The site on this DUF6993 domain-containing protein poses a mixed chemical problem. Its strands and loops place hydrophobic side chains beside acids, serines and exposed backbone, so a binder must cover the greasy parts while compensating polar groups for the water they lose. Here the binder is an antibody Fv. Every structure and effect described is predicted, and none is measured.

Target: MVANGTAEQEKPFFDQVNGKLFASNGSANGRDIIDNLVASGFVKADMQVTPDKTSIGGNADSILFSVKIGDSCLLGQHGGAGYESSVQKALANGTCLIGKTRPIDW

Starting design: VH: EVQLVESGGGLVQPGGSLRLSCAASGFNILGFSIHWVRQAPGKGLEWVARIKVILNVPRYADSVKGRFTISADTSKNTAYLQMNSLRAEDTAVYYCSRMDNVEERGLDVWGQGTLVTVSS VL: DIQMTQSPSSLSASVGDRVTITCRASQDISNYLAWYQQKPGKAPKLLIYSASRLQSGVPSRFSGSRSGTDFTLTISSLQPEDFATYYCQQYGSFPLTFGQGTKVEIK

Backbone model:
Amino acid sequence: MVANGTAEQEKPFFDQVNGKLFASNGSANGRDIIDNLVASGFVKADMQVTPDKTSIGGNADSILFSVKIGDSCLLGQHGGAGYESSVQKALANGTCLIGKTRPIDW
Amino acid sequence: EVQLVESGGGLVQPGGSLRLSCAASGFNILGFSIHWVRQAPGKGLEWVARIKVILNVPRYADSVKGRFTISADTSKNTAYLQMNSLRAEDTAVYYCSRMDNVEERGLDVWGQGTLVTVSS
Amino acid sequence: DIQMTQSPSSLSASVGDRVTITCRASQDISNYLAWYQQKPGKAPKLLIYSASRLQSGVPSRFSGSRSGTDFTLTISSLQPEDFATYYCQQYGSFPLTFGQGTKVEIK
């Protein structure tokens, strides 16, 4: 992990941390993803994650998650077609994800 | 009303270029992947490319890699397909469509299509 | 690439008949399979996603099922408006791939 690194500098480590989790637990939920990132040194207060359940109560096919670093976002998605990630500028409202996110309250 | 509208098709010579647009209304493309699917006259459907808009991550069919570029402009709520080095076999109706990022529900909304004809 | 082998290529049936169309994936795709209906001159329309989930607004006479890598679209009682070409598509692996289509003609 790069101390005080930019989102671009942290992306290789972000991908390594997530890749290891998903290789060992292909069914990792939002809490598993967030806890793994926290354990790896990312700042929990800067994170967002989408719910494990859809609005109708079934399991989501994909979970999106993010870590905000400065004006940029480390973005990840894990779902049926696997894991993908990128670095993007924060949205106009200062957040990383659009739509419904769940509170990270644990 | 959720809607996708393609534009930019036309007649072009082999080796030429066209840029297709896929304008979205009634939803924010950041929540979706945007896909291009083509259909040659009298033939079946062929997936061409998609972009996961929020991640800005594209994927391409082998038949178009290196020649086509998919992109999105979130400020215009619009995706694009830049088609270069066009060949006769690229002649098709080009549809854009979407897939939800979270509830991967197949391609649930389609535009009307735009015709691309590549002919001498 | 995952090949989607769809059968039959075409069929003729009468209004009221039960129609079954099959699609086989060359590799495991889990339940990431969709069925589309396309009428001449029109865009495809999603009928079934996740192998068996009915899209909103689609009549309940349409259903989908999965057995391993074999997938089935069933129309329980064919209606005149069901004359169309039907495509399966996998979305569990890149590149996304379609079956070659099944043309349903009404006798």

Numbering runs sequentially along each chain. Antibody residues are labelled heavy or light, and all others belong to the target. Each round mutates the template, the best design so far, and is compared with it.

## Round 1: Heavy 50 and 55, light 53

Leucine goes in place of heavy Arg50, phenylalanine in place of heavy Leu55, and threonine in place of light Arg53. The originals respectively form a salt bridge with target Glu84, lie against Leu75 and Glu84, and graze Ile56.

In this variant, interaction is predicted to be strongly disfavoured. No reliable complex emerges, perhaps because a charge pair is lost or the ring crowds the strands.

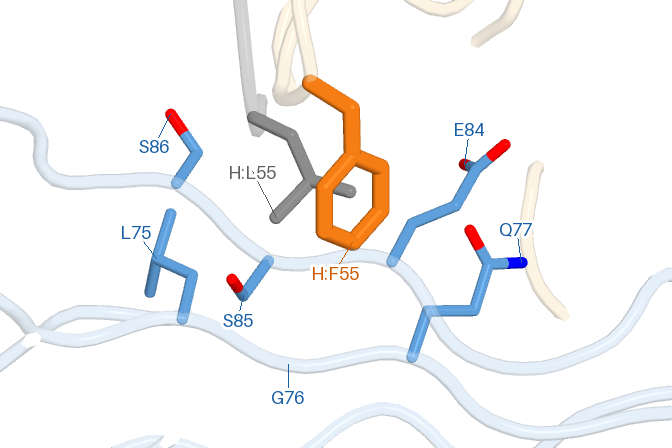
Phenylalanine (orange, new) in place of heavy Leu55 (gray, old), near target Leu75 and Glu84 (blue). Dashes in these pictures mark polar contacts in a single prediction; the text goes by what most predictions agree on, which may be fewer bonds.

## Round 2: Heavy 31 and 102

Tryptophan stands in place of heavy Gly31, which skims target Ile98, and histidine in place of heavy Val102, whose backbone hydrogen-bonds to that of Asp61 and Ser62.

The pair makes predicted binding weaker. The tryptophan reaches Leu64, Leu97 and Ile98, and the histidine meets Pro51, but heavy Asn28 and heavy Glu104 lose contacts. The added bulk may displace these residues.

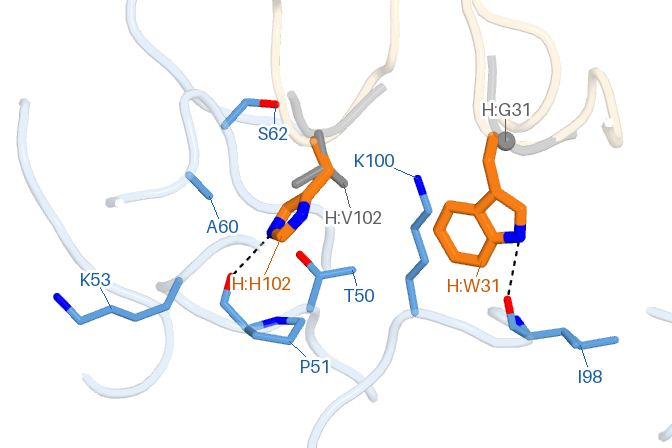
Histidine in place of heavy Val102 and tryptophan in place of heavy Gly31, near target Pro51 and Ile98.

## Round 3: Heavy 102, light 32

This round puts threonine in place of heavy Val102, the backbone partner of target Asp61 and Ser62, and valine in place of light Tyr32, which covers Gly80.

With both, modelled binding weakens sharply, and the antibody's placement becomes uncertain. Valine may be too short to replace the ring.

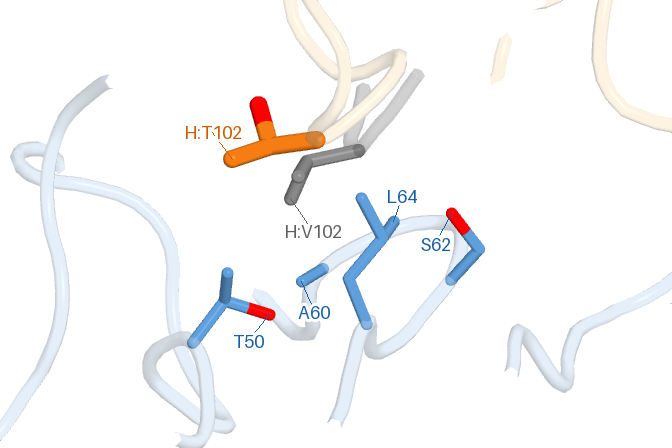
Threonine in place of heavy Val102, near target Thr50 and Ser62.

## Round 4: Heavy 57 and 101, light 32

Methionine goes in place of heavy Val57, serine in place of heavy Asn101, and histidine in place of light Tyr32. The valine brushes target Glu84 through Ser86, the asparagine rests on Leu64, and the tyrosine covers Gly80.

With these introduced, computed affinity falls steeply. No dependable structure shows which mutation is responsible.

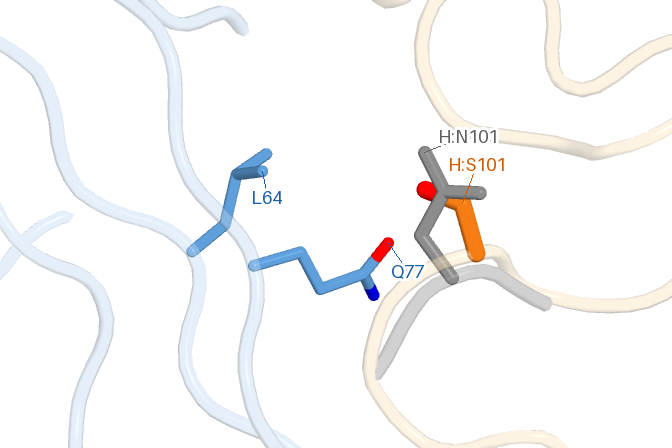
Serine in place of heavy Asn101, near target Leu64 and Gln77.

## Round 5: Heavy 55 and 102

Phenylalanine appears in place of heavy Leu55, whose backbone bonds to target Ser86 and Gln88, with aspartate in place of heavy Val102, beside Asp61.

The expected effect on affinity is severely detrimental. The geometry is unresolved, so crowding by the ring and repulsion between acids remain guesses.

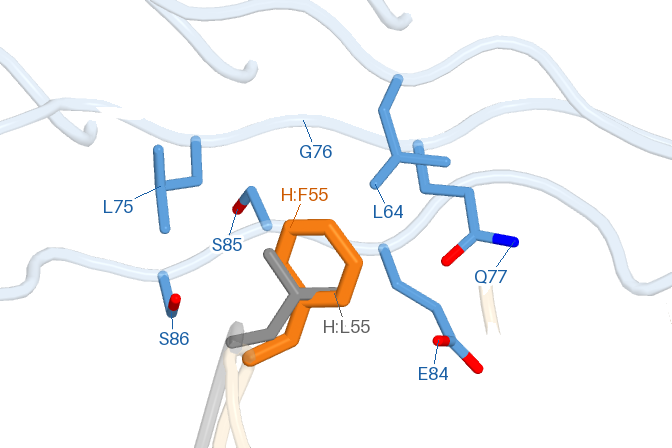
Phenylalanine in place of heavy Leu55, near target Leu75 and Ser86.

## Round 6: Heavy 101, light 55

Tyrosine goes in place of heavy Asn101, which touches target Leu64 and bonds through its backbone to Ser62 and Gln77. Aspartate goes in place of light Gln55, which has no lasting contact.

Interaction is predicted to be heavily disfavoured, with no clear binding arrangement. Tyrosine may be too large for this closely held part of CDR-H3.

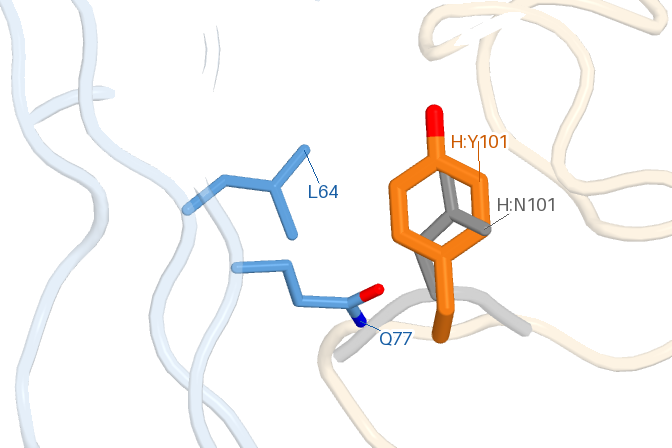
Tyrosine in place of heavy Asn101, near target Leu64 and Gln77.

## Round 7: Heavy 50 and 102

Glutamate stands in place of heavy Arg50, the partner of target Glu84, and leucine in place of heavy Val102, alongside Asp61 and Ser62.

These make computed binding far weaker. No trustworthy complex forms, plausibly because reversing the charge turns attraction to Glu84 into repulsion.

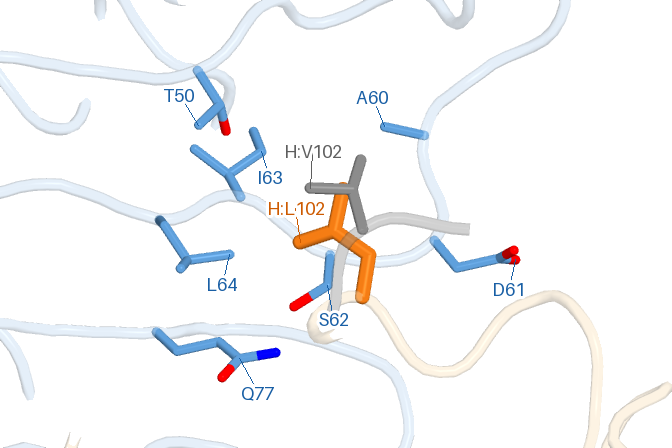
Leucine in place of heavy Val102, overlaid on the template's pose near target Asp61 and Ser62.

## Round 8: Heavy 28 and 30, light 32

Serine in place of heavy Asn28 and valine in place of heavy Leu30 shorten two side chains touching target Ile98. Phenylalanine in place of light Tyr32 removes a hydroxyl near Gly80.

With all three, predicted binding weakens greatly, and docking is uncertain. Even conservative mutations can apparently be costly.

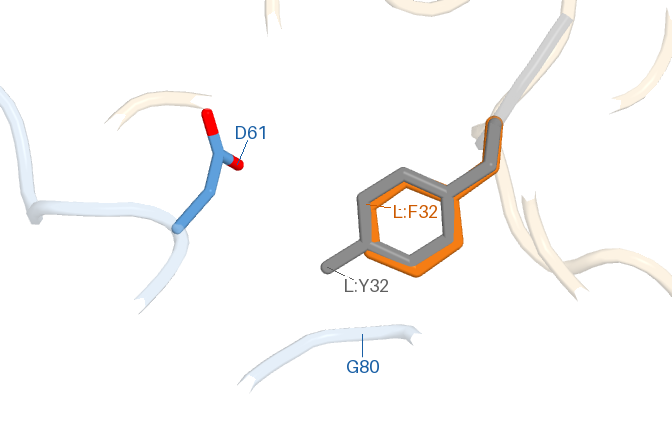
Phenylalanine in place of light Tyr32, overlaid on the template's pose near target Asp61 and Gly80.

## Round 9: Heavy 50, light 32

Aspartate goes in place of heavy Arg50, opposite target Glu84, and leucine in place of light Tyr32, over Gly80.

Modelled affinity falls sharply, leaving no credible structure. Charge repulsion and the missing ring are both reasonable suspects.

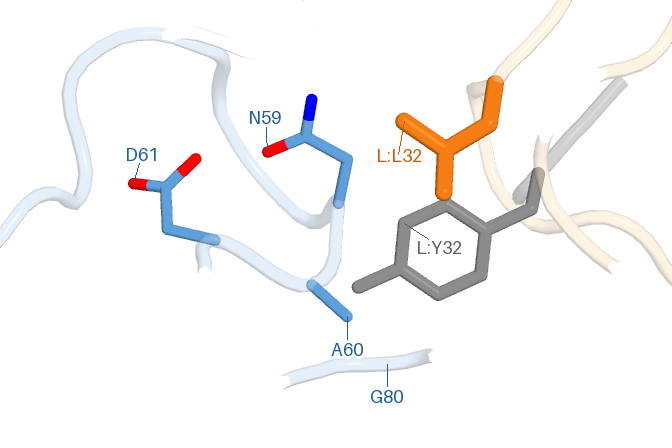
Leucine in place of light Tyr32, near target Asp61 and Gly80.

## Round 10: Heavy 31 and 57

Aspartate goes in place of heavy Gly31, which skims target Ile98, and isoleucine in place of heavy Val57, which brushes Glu84, Ser85 and Ser86.

The expected effect on affinity is beneficial, and both mutations enter the template. Each turns a glancing touch into packing, while heavy Glu104 gains a hydrogen bond to Ser62 and heavy Asn101 loses one. Modest growth probably fills available space.

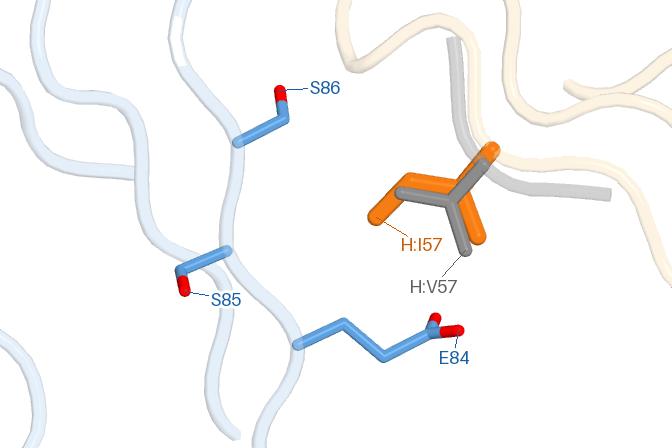
Isoleucine in place of heavy Val57, near target Glu84, Ser85 and Ser86.

## Round 11: Heavy 54 and 59

Leucine stands in place of heavy Ile54, which sits against target Leu91 and Leu97, and asparagine in place of heavy Arg59, another salt-bridge partner of Glu84.

In this variant, interaction is predicted to be disfavoured. The leucine only grazes the hydrophobic patch, and the asparagine holds no contact. Either loss could explain the decline.

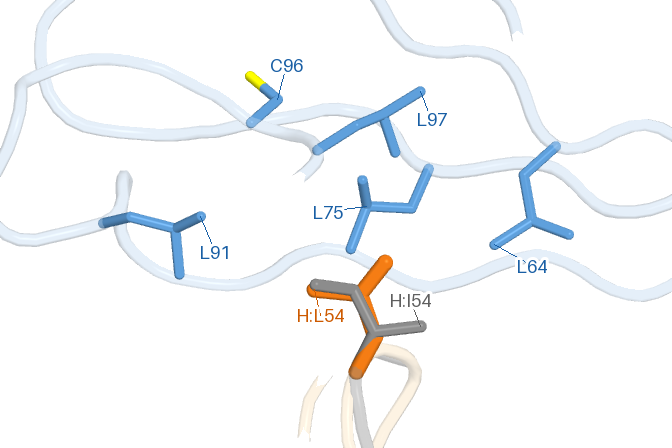
Leucine in place of heavy Ile54, near target Leu91 and Leu97.

## Round 12: Heavy 52, 55 and 104

Leucine goes in place of heavy Lys52, which hydrogen-bonds to target Gln77 and pairs with Glu84. Methionine goes in place of heavy Leu55, against Leu75, and tyrosine in place of heavy Glu104, which contacts Asp61 and Ser62.

The trio makes predicted binding stronger and joins the template. The methionine spreads across Leu75, Gly76, Glu84 and Ser85, while the tyrosine covers Asp61 and Gly80 and bonds to the Ala81 backbone. These gains, and removing an acid beside Asp61, may outweigh losing the lysine's interactions and the backbone bonds of heavy Val102.

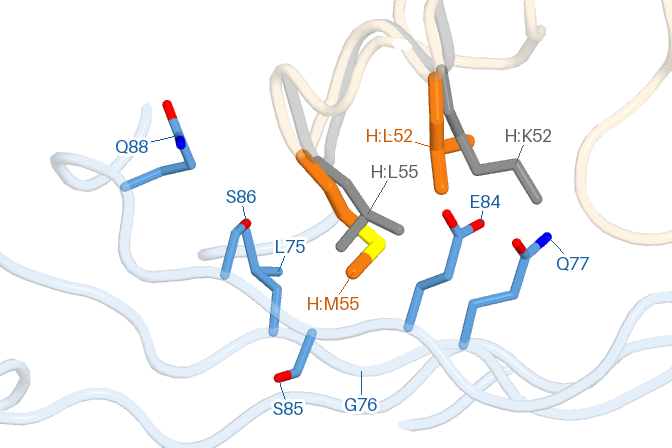
Methionine in place of heavy Leu55 and leucine in place of heavy Lys52, near target Leu75, Gln77 and Glu84.

## Round 13: Heavy 102 and 103, light 32

Aspartate goes in place of heavy Val102, now against target Thr50, glycine in place of heavy Glu103, against Thr54, and arginine in place of light Tyr32, against Asp61 and Gly80.

With these, modelled binding holds about steady, and the template stays. The arginine forms a salt bridge with Asp61 and the aspartate restores backbone pairing, perhaps offsetting packing lost by heavy Tyr104.

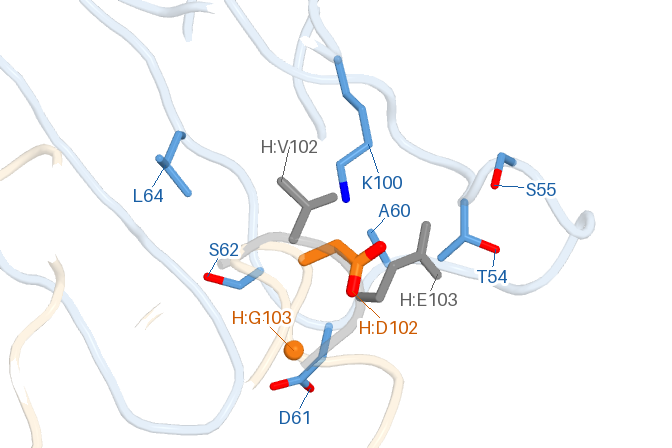
Aspartate in place of heavy Val102 and glycine in place of heavy Glu103, near target Thr54 and Asp61.

## Round 14: Heavy 31 and 103

Phenylalanine stands in place of heavy Asp31, on target Ile98, and histidine in place of heavy Glu103, on Thr54.

With both introduced, computed affinity falls steeply. Each position keeps its partner, although heavy Asn28 leaves Ile98 and heavy Tyr104 leaves Gly80. The contacts do not explain so large a drop.

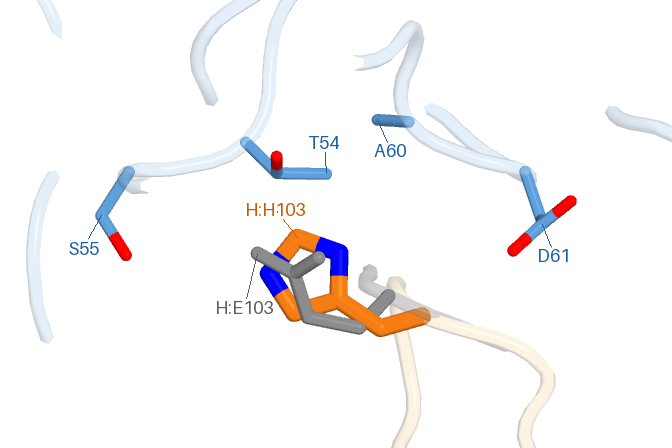
Histidine in place of heavy Glu103, near target Thr54 and Ser55.

## Round 15: Heavy 57 and 59

Threonine goes in place of heavy Ile57, which lies along target Glu84 through Ser86, and asparagine in place of heavy Arg59, paired with Glu84.

The expected effect on affinity is strongly detrimental. That packing and salt bridge disappear, as do contacts with Gly80 and Ala81. A looser hold on the strand may unsettle the adjoining loop's contacts.

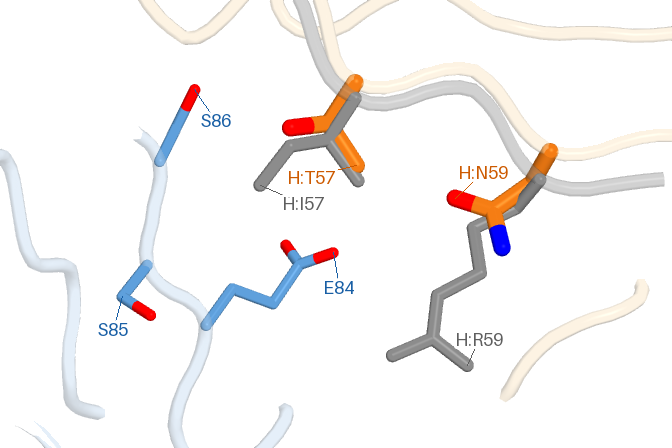
Threonine in place of heavy Ile57 and asparagine in place of heavy Arg59, near target Glu84 through Ser86.

## Round 16: Heavy 31, light 53

Valine stands in place of heavy Asp31, on target Ile98, and serine in place of light Arg53, which grazes Ile56.

Interaction is predicted to be essentially unaffected, and the template stays. Valine also meets Ile98, suggesting that this contact needs no charge.

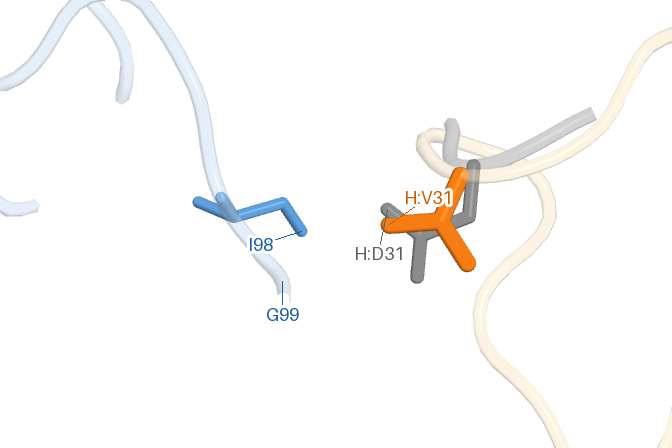
Valine in place of heavy Asp31, near target Ile98 and Gly99.

## Round 17: Heavy 54, light 32

Phenylalanine goes in place of heavy Ile54, against target Leu97, and valine in place of light Tyr32, which hydrogen-bonds to Asp61 and covers Gly80.

These make modelled binding much weaker, with no settled arrangement. Crowding near Leu97 or losing the tyrosine's contacts could be responsible.

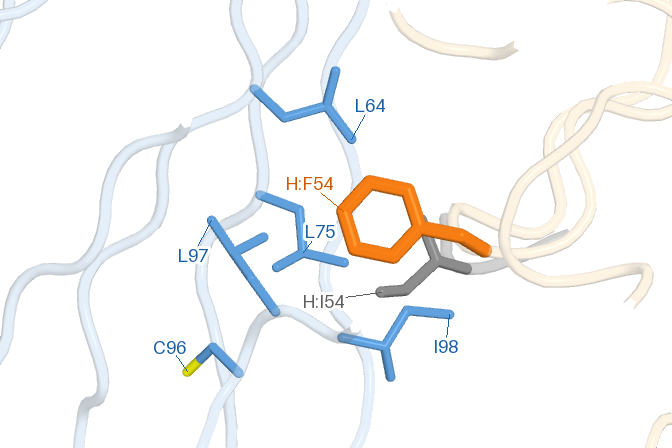
Phenylalanine in place of heavy Ile54, near target Leu75 and Leu97.

## Round 18: Heavy 55, light 95

Leucine returns in place of heavy Met55, which spans target Leu75, Gly76, Glu84 and Ser85. Aspartate goes in place of light Pro95, which has no persistent contact.

With both, predicted binding improves, and they are kept. The leucine preserves the methionine's contacts, and the aspartate stays off the target. However, light Phe94 gains Gly82 and Glu84, and light Arg53 settles against Ile56. Removing proline may let CDR-L3 adjust, though neither mutation is tested alone.

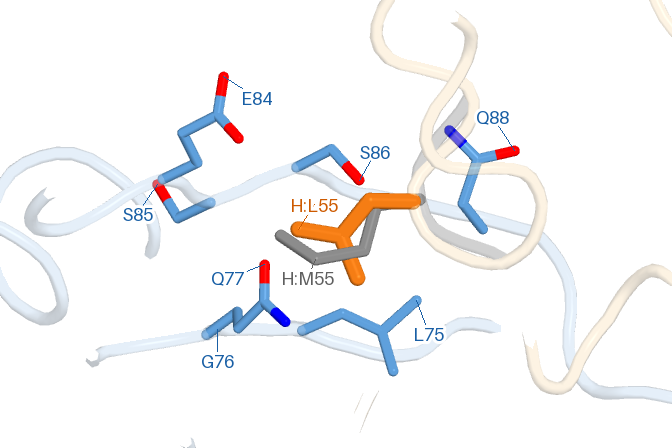
Leucine in place of heavy Met55, near target Leu75, Gly76 and Glu84.

## What the predictions favour

Round 18 gives the best design, predicted to bind far better than the start. It carries heavy Asp31, heavy Leu52, heavy Ile57, heavy Tyr104 and light Asp95.

Final design: VH: EVQLVESGGGLVQPGGSLRLSCAASGFNILDFSIHWVRQAPGKGLEWVARILVILNIPRYADSVKGRFTISADTSKNTAYLQMNSLRAEDTAVYYCSRMDNVEYRGLDVWGQGTLVTVSS VL: DIQMTQSPSSLSASVGDRVTITCRASQDISNYLAWYQQKPGKAPKLLIYSASRLQSGVPSRFSGSRSGTDFTLTISSLQPEDFATYYCQQYGSFDLTFGQGTKVEIK

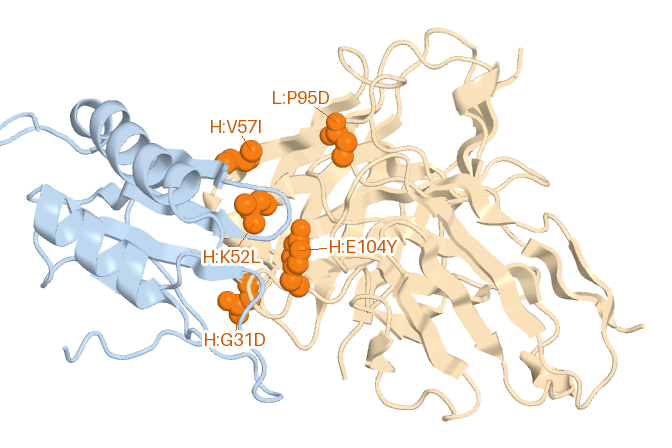
The final complex, with the target pale blue, the binder pale orange and side chains that differ from the start as orange spheres.

Because mutations always come in groups, preferences at single positions are inferences. Along the target's strands, the predictions favour positive charge beside aliphatic packing. Heavy Arg50 and heavy Arg59 pair with Glu84, while a third charge at heavy 52 appears dispensable. Heavy Leu52 meets Gln77, leucine or methionine at heavy 55 covers Leu75, and heavy Ile57 follows Glu84 through Ser86.

At the hydrophobic loop, they favour heavy Ile54 on Leu97, with heavy Asn28, heavy Leu30 and a modest side chain at heavy 31 around Ile98. In CDR-H3, heavy Asn101 supplies backbone hydrogen bonds, heavy Val102 meets Thr50, and heavy Glu103 and heavy Arg105 bond to Ser55. Aromatic rings suit the exposed stretch from Gly80 to Gly82, covered by heavy Tyr104, light Tyr32 and light Phe94.

The predictions argue against removing either arginine from Glu84, putting rings at heavy 31, 54 or 55, or replacing heavy Asn101. Every variant lacking light Tyr32 also fares badly except the one with arginine, which suggests that this position needs a long side chain able to bond with target Asp61.